# Designing a minibinder for a nematode superoxide dismutase

The target is a Cu-Zn superoxide dismutase from the nematode order Rhabditida.

Target sequence: MIFFGTVALLLISSFDAVESQRAVAVLRGNGGLNGTVWFLPSQQGGRITVKADIRGLRPNARHGFHIHQLGDLTNGCTSAGPHYNPAGNTHGGPSDTVRHVGDLGNIQANSLGVARFWLRDNLVMTGGMQSIIGRAVVLHANVDDLGRGTGAQREESLRTGNAGARIACGVIGIAS

The starting binder, 71 residues long: MRRPYIVKDEKGDVFNLLVPKSDDELTEEEFLRIIAEIEEIDPNTFRVKVKRDDKEVTVYIESNDGKEVTI

This is the structural model for those sequences.
Amino acid sequence: MIFFGTVALLLISSFDAVESQRAVAVLRGNGGLNGTVWFLPSQQGGRITVKADIRGLRPNARHGFHIHQLGDLTNGCTSAGPHYNPAGNTHGGPSDTVRHVGDLGNIQANSLGVARFWLRDNLVMTGGMQSIIGRAVVLHANVDDLGRGTGAQREESLRTGNAGARIACGVIGIAS
Amino acid sequence: MRRPYIVKDEKGDVFNLLVPKSDDELTEEEFLRIIAEIEEIDPNTFRVKVKRDDKEVTVYIESNDGKEVTI
Repeated sequence: MIFFGTVALLLISSFDAVESQRAVAVLRGNGGLNGTVWFLPSQQGGRITVKADIRGLRPNARHGFHIHQLGDLTNGCTSAGPHYNPAGNTHGGPSDTVRHVGDLGNIQANSLGVARFWLRDNLVMTGGMQSIIGRAVVLHANVDDLGRGTGAQREESLRTGNAGARIACGVIGIAS
Repeated sequence: MRRPYIVKDEKGDVFNLLVPKSDDELTEEEFLRIIAEIEEIDPNTFRVKVKRDDKEVTVYIESNDGKEVTI
């Protein structure tokens, strides 16, 4: 008689605890390059919001912006490994059907070297088997060609988008 | 392709909101709630106007009581 009511309460509590988590990466790079990248699940489910404020960029420049597999920064941003790609796809842009989960496209600095933006994404998650928590955000020196490189650049385009050097990175941690 | 919405506050500061293409039909009320949720501001303190033309969508933020709202 008493046994049944206790089980119901525990199940309700467990279900609520599995819902989405807020996450944050603090980006650090050379030459005063720094920022924060928040990952904000919708309270109504669906797409995650990525909210970023990144400063110290070259004025008006564009940069590849990706989630990489590993939160391992023991050798700067290099040890973060490749783009987060649990499905084994080739590189693309965030609007492509074929893309890495970590393929968030390009960011744009304004004339003051600041990039402030929100983006919403369908594949990035902070819960479940493909959660990005514990992985890394990496900002690249060059524009991501979104997998559209040709000729001598084609093979690299399908791996990295020819985005070049990793100029800032940060581990994605649980946030309040 | 994600759609950039240009968001302007009363000071004219520009902020990009990048949404998936499948969200093509966001209303003024939906933009207000998204902005209020993301920036954690009281949705009753501001309003949103959306101007659409052939090339871009601009979202304007205006305070309801004359005090500036910035993001």

The target site spans beta strands carrying K51, D53 and R116 through R120, with nearby loops at S42 to Q44 and at P94 and S95. All structures and outcomes here are computed, and none is measured. Each step is compared with the parent sequence, the best design up to that point, and replacements are always in the binder.

Step 1. Is the L18Q, I34W, E39I variant a downgrade from the starting sequence? Result: Yes, a predicted downgrade. Binder strand 2 trades a leucine for a polar side chain, while helix 1 gains bulk and loses a charge. Neither design docks convincingly, so contacts cannot explain the difference. The starting sequence stays.

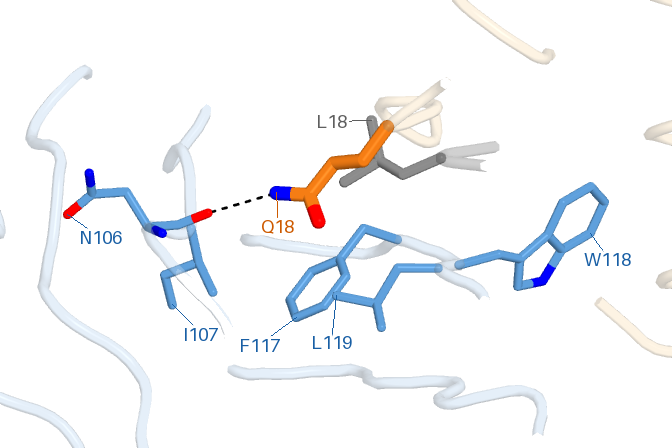
L18Q near target F117, W118 and L119, with the old side chain gray, the new one orange and target residues blue. Only one of the repeated predictions is pictured each time, with dashes for its possible hydrogen bonds; the description keeps to bonds found in a majority of the models.

Step 2. Should L17E, V19F and I71E go into affinity maturation? Result: No, they are predicted to undermine binding. They add acids to strand 2 and the C-terminus, plus an aromatic ring to the strand. There is still no reliable placement to interpret, and the replacements are dropped.

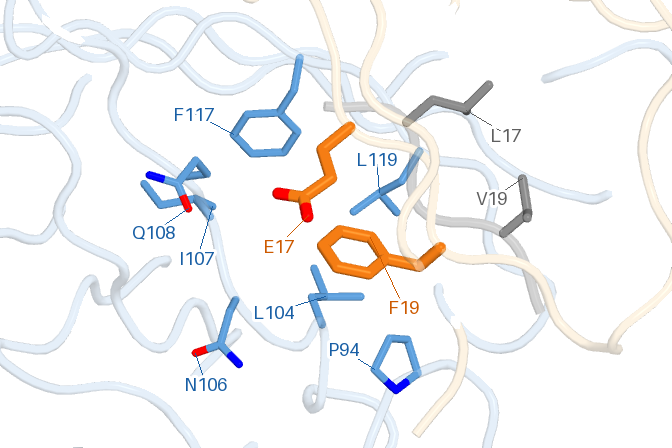
L17E and V19F near target P94, F117 and L119, with the old binder laid onto the new pose.

Step 3. Do V14A, F15R and K21E make the binder stick better? Result: Yes, predicted binding improves greatly. A defined interface appears. On binder strand 2, R15 forms a salt bridge with target D53, hydrogen-bonds to the backbone of A52 and F117, and lies against K51, R116, F117 and W118. Arginine's long stem and charged tip seem to suit this patch, despite the positive K51 and R116. Binder A14 bonds through its backbone to target R116, while binder E21 has no lasting contact. All three enter the parent sequence.

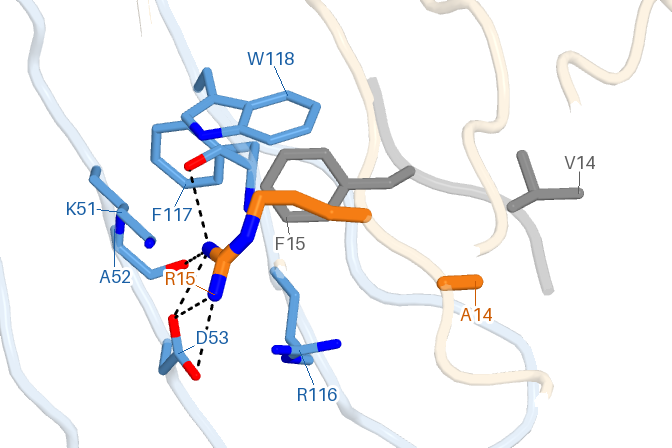
F15R and V14A with target K51, D53, R116 and W118.

Step 4. Following R2Y, D23Q and E37D, how does the binder compare with the parent sequence? Result: It is predicted to bind better. On strand 1, Y2 keeps the arginine's contacts with target P94, L119 and the L104 backbone, and adds packing against L104, which may favor a ring here. It gives up bonds to target R120 and D121. Binder D37 swaps a salt bridge with target R120 for a hydrogen bond to S42, and binder Q23 grazes target R47. All three are kept.

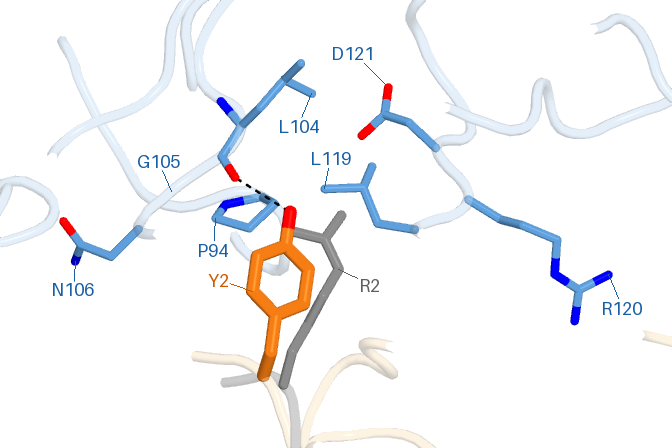
R2Y among target P94, L104, L119 and D121.

Step 5. Should P4V, A14V and D37E count as a downgrade? Result: No, a predicted upgrade. Binder E37, longer than aspartate, keeps the bond to target S42, rests against S42 and Q44, and reaches the Q43 backbone. Binder position 4 still has no steady contact, and V14 keeps the backbone bond to target R116. Elsewhere, binder M1 engages target S95 and L146, and binder L17 meets target R120. Glutamate's reach may help, though its effect is not isolated. This becomes the parent sequence.

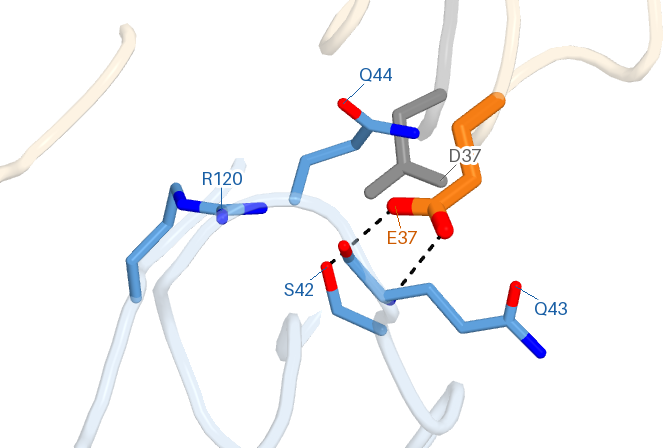
D37E beside target S42, Q43 and Q44.

Step 6. Are L18E, I34V and E37K worth carrying forward? Result: No, they sharply undermine modelled binding. Binder E18 retains the strand pairing with target W118 and R120 but loses leucine's contact with F117, leaving a charge against hydrophobic L119. On the helix, the smaller V34 lets go of target Q44 and only brushes R120, while K37 loses the target's S42 loop. Any of these losses could matter, and the parent sequence stands.

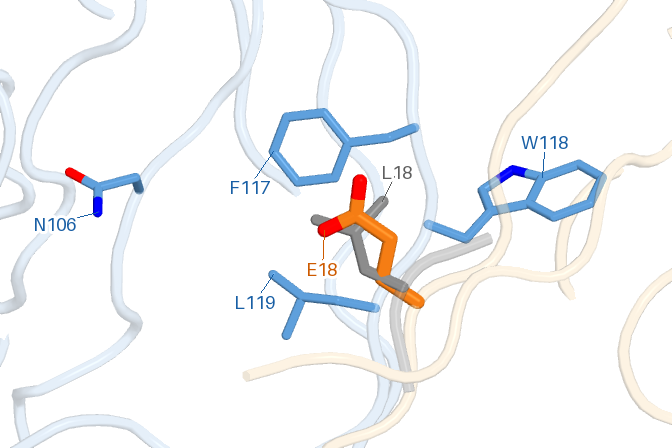
L18E beside target F117, W118 and L119.

Step 7. Does the binder hold on better with Y2R, R15F and Q23D? Result: No, predicted binding is much worse. All three restore starting residues. Binder F15 still touches target R116 and W118, but its ring cannot reproduce arginine's salt bridge or hydrogen bonds. Binder R2 loses the packing against target L104. New salt bridges, from binder D23 to target R47 and binder E40 to target R22, apparently fail to compensate, and the variant is discarded.

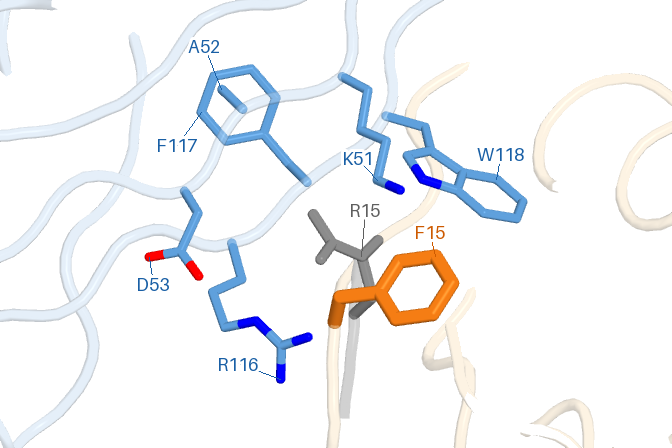
R15F with target D53, R116 and W118.

Step 8. After Y2F, E21I and E40K, how does binding compare? Result: It is predicted to be worse. Lacking tyrosine's hydroxyl, binder F2 loses the hydrogen bond to target L104, along with the packing there. Binder I21 loses a backbone bond to target S95, and binder K40 puts a positive charge near target R22. Both lost bonds and repulsion may contribute. The parent sequence stays.

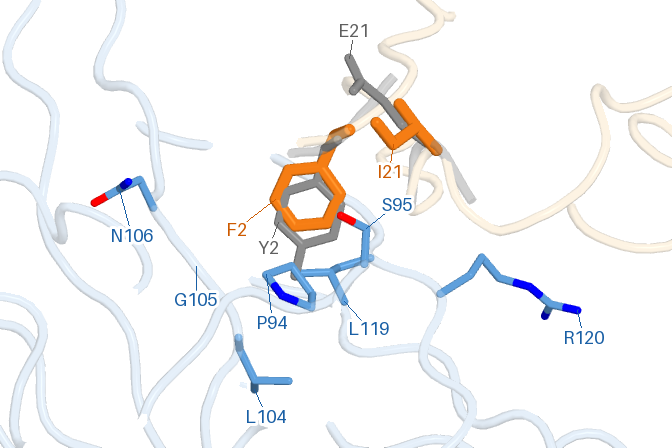
Y2F and E21I near target P94, S95 and L104.

Step 9. Is the M1V, E37R, I38L variant a downgrade? Result: Yes, a large predicted downgrade. The shorter binder V1 no longer reaches target L146. Binder R37 only skims the loop that glutamate bonded to, and its helix neighbors R33 and I34 lose target Q44. Binder L38 preserves the contacts with target T49 and W118, making it the less obvious suspect. None is kept.

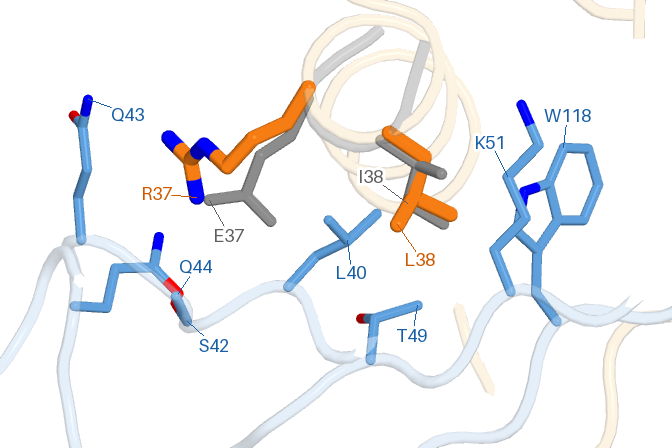
E37R and I38L with target S42, Q44, T49 and W118.

Step 10. Should V7Y, L17I and V19L go into affinity maturation? Result: No, they are expected to weaken binding greatly. Binder Y7 touches target W118, as valine did. Beta-branched I17 loses target R120, which binder L19 picks up. Binder R15, though unchanged, loses target K51, A52 and D53, suggesting that reshaping these strands can displace it. The parent sequence is retained.

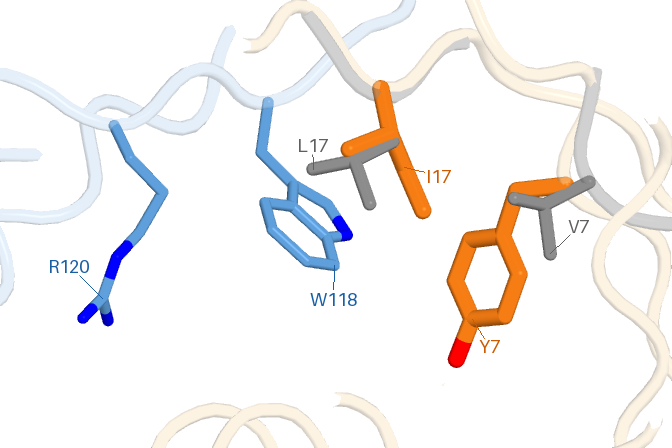
L17I and V7Y with target W118 and R120.

Step 11. Do V7A, I34R and E40L tighten the binder's hold? Result: No, computed binding is much worse. Binder I34 had rested against target Q44 and R120. Arginine loses Q44 and brings its charge close to R120, a plausible source of repulsion. Binder A7 still meets target W118, and position 40 still only grazes target R22. The variant is set aside.

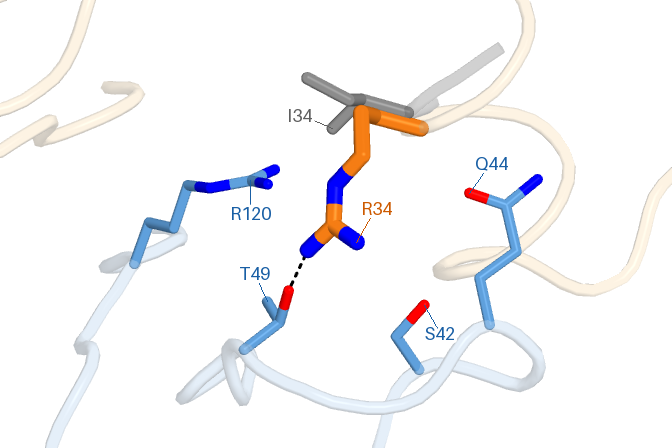
I34R near target Q44 and R120.

Step 12. Following M1R, E21D and E37L, how does the binder fare against the parent sequence? Result: It is predicted to bind far worse. The old residues engaged target S95, L146 and the S42 loop, and leucine cannot make glutamate's side-chain hydrogen bonds. However, the variant cannot be placed reliably, so the cause is unresolved. It is dropped.

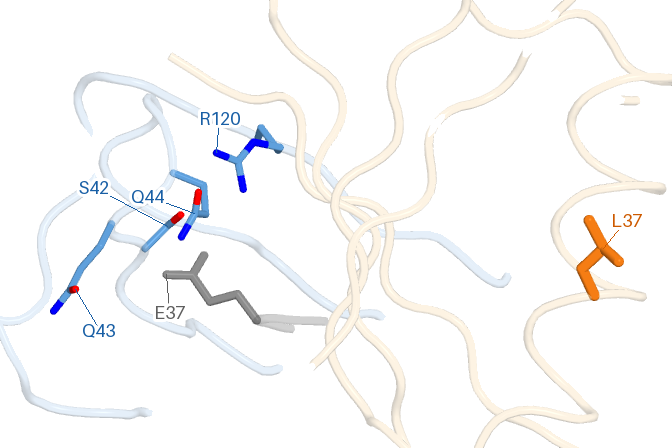
E37L near target S42, Q43 and Q44, with the variant laid onto the earlier design's pose.

Step 13. Do R15H, L18M and Q23D amount to a downgrade? Result: Yes, a predicted downgrade. Binder H15 hydrogen-bonds to target R116 and touches W118, but this shorter, mostly neutral side chain loses the D53 salt bridge. Binder M18 preserves leucine's contacts, and D23 again pairs with target R47. Position 15 is the likeliest cause, though binder P20 and S22 also lose target S95. The parent sequence stands.

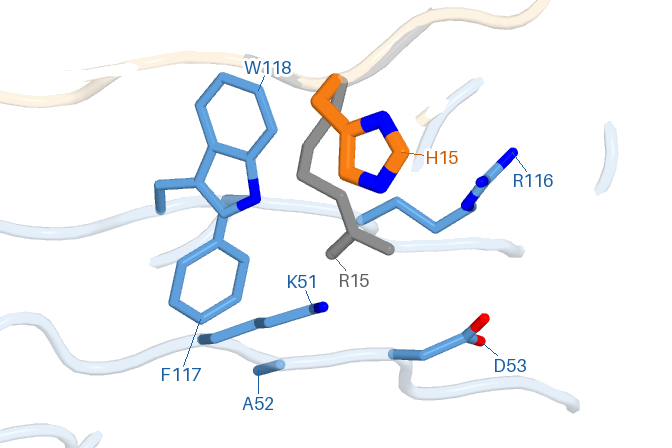
R15H with target D53, R116 and W118.

Step 14. Should E21K, R33K and R47K be carried forward? Result: Optional, since predicted binding is about the same. Binder position 21 bonds to target S95 through its backbone, which may explain why reversing its charge is tolerated. Binder K33 rests against target Q44 in place of a hydrogen bond, and binder position 47 remains without steady contact. The parent sequence is left as it is.

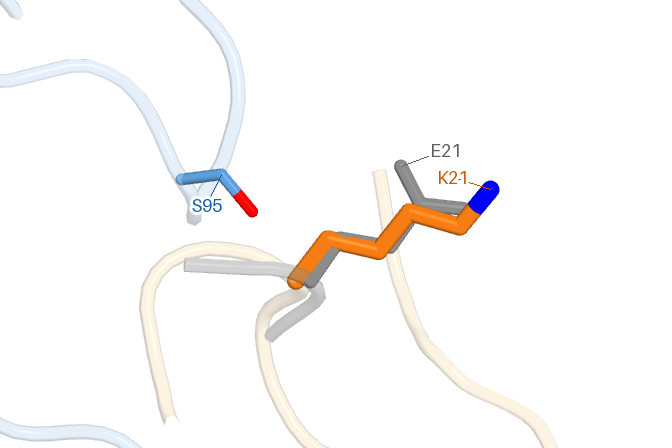
E21K beside target S95.

Step 15. Does the binder stick better with R15S, R33K and I35M? Result: No, predicted binding falls steeply. Binder S15 bonds to target R116 and touches W118, but loses K51, A52, D53 and F117. Binder M35 keeps isoleucine's contact with target W118, although binder E39 stops packing there. Since R33K was tolerated in step 14, losing R15 is the leading explanation, with I35M not ruled out. None is kept.

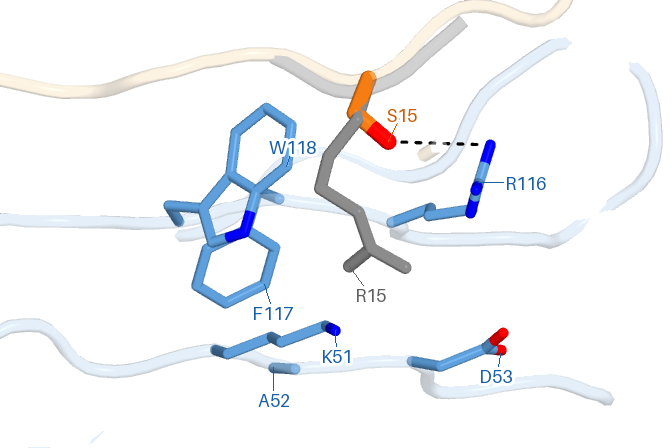
R15S with target K51, D53, R116 and W118.

The best design overall comes from step 5: MYRVYIVKDEKGDVRNLLVPESQDELTEEEFLRIIAEIEEIDPNTFRVKVKRDDKEVTVYIESNDGKEVTI

It differs from the start by R2Y, P4V, F15R, K21E and D23Q, with far better predicted binding and a confidently modelled interface.

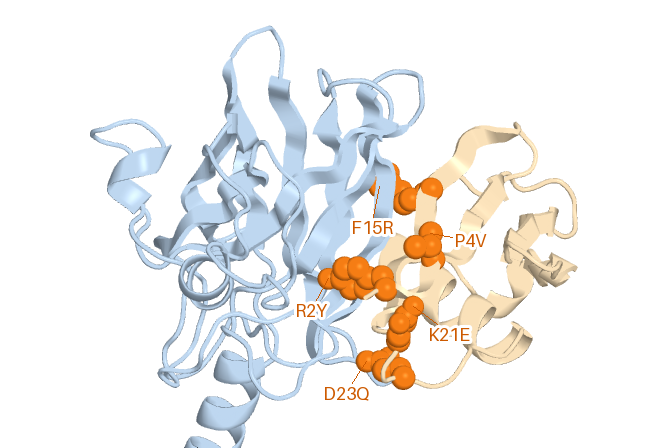
The final complex, with the target pale blue, the binder pale orange and side chains that differ from the start as orange spheres.

The predictions favor a binder that pairs its strand 2 backbone, through N16 and L18, with target R116, W118 and R120. On that strand they favor arginine at 15, reaching target D53, and a hydrophobic side chain at 18 against target F117 and L119. Binder V7, L17, I35 and I38 surround target W118, while binder E39 pairs with target K51. At the edges, tyrosine at binder position 2 offers target L104 both a ring and a hydroxyl, isoleucine at 34 rests against target Q44 and R120, and glutamate at 37 reaches the target's S42 loop.

The predictions disfavor variants that replace binder R15, put an acid at 18, or add positive charge at 34, 37 or 40. Because the replacements come in groups, each of these preferences remains an inference.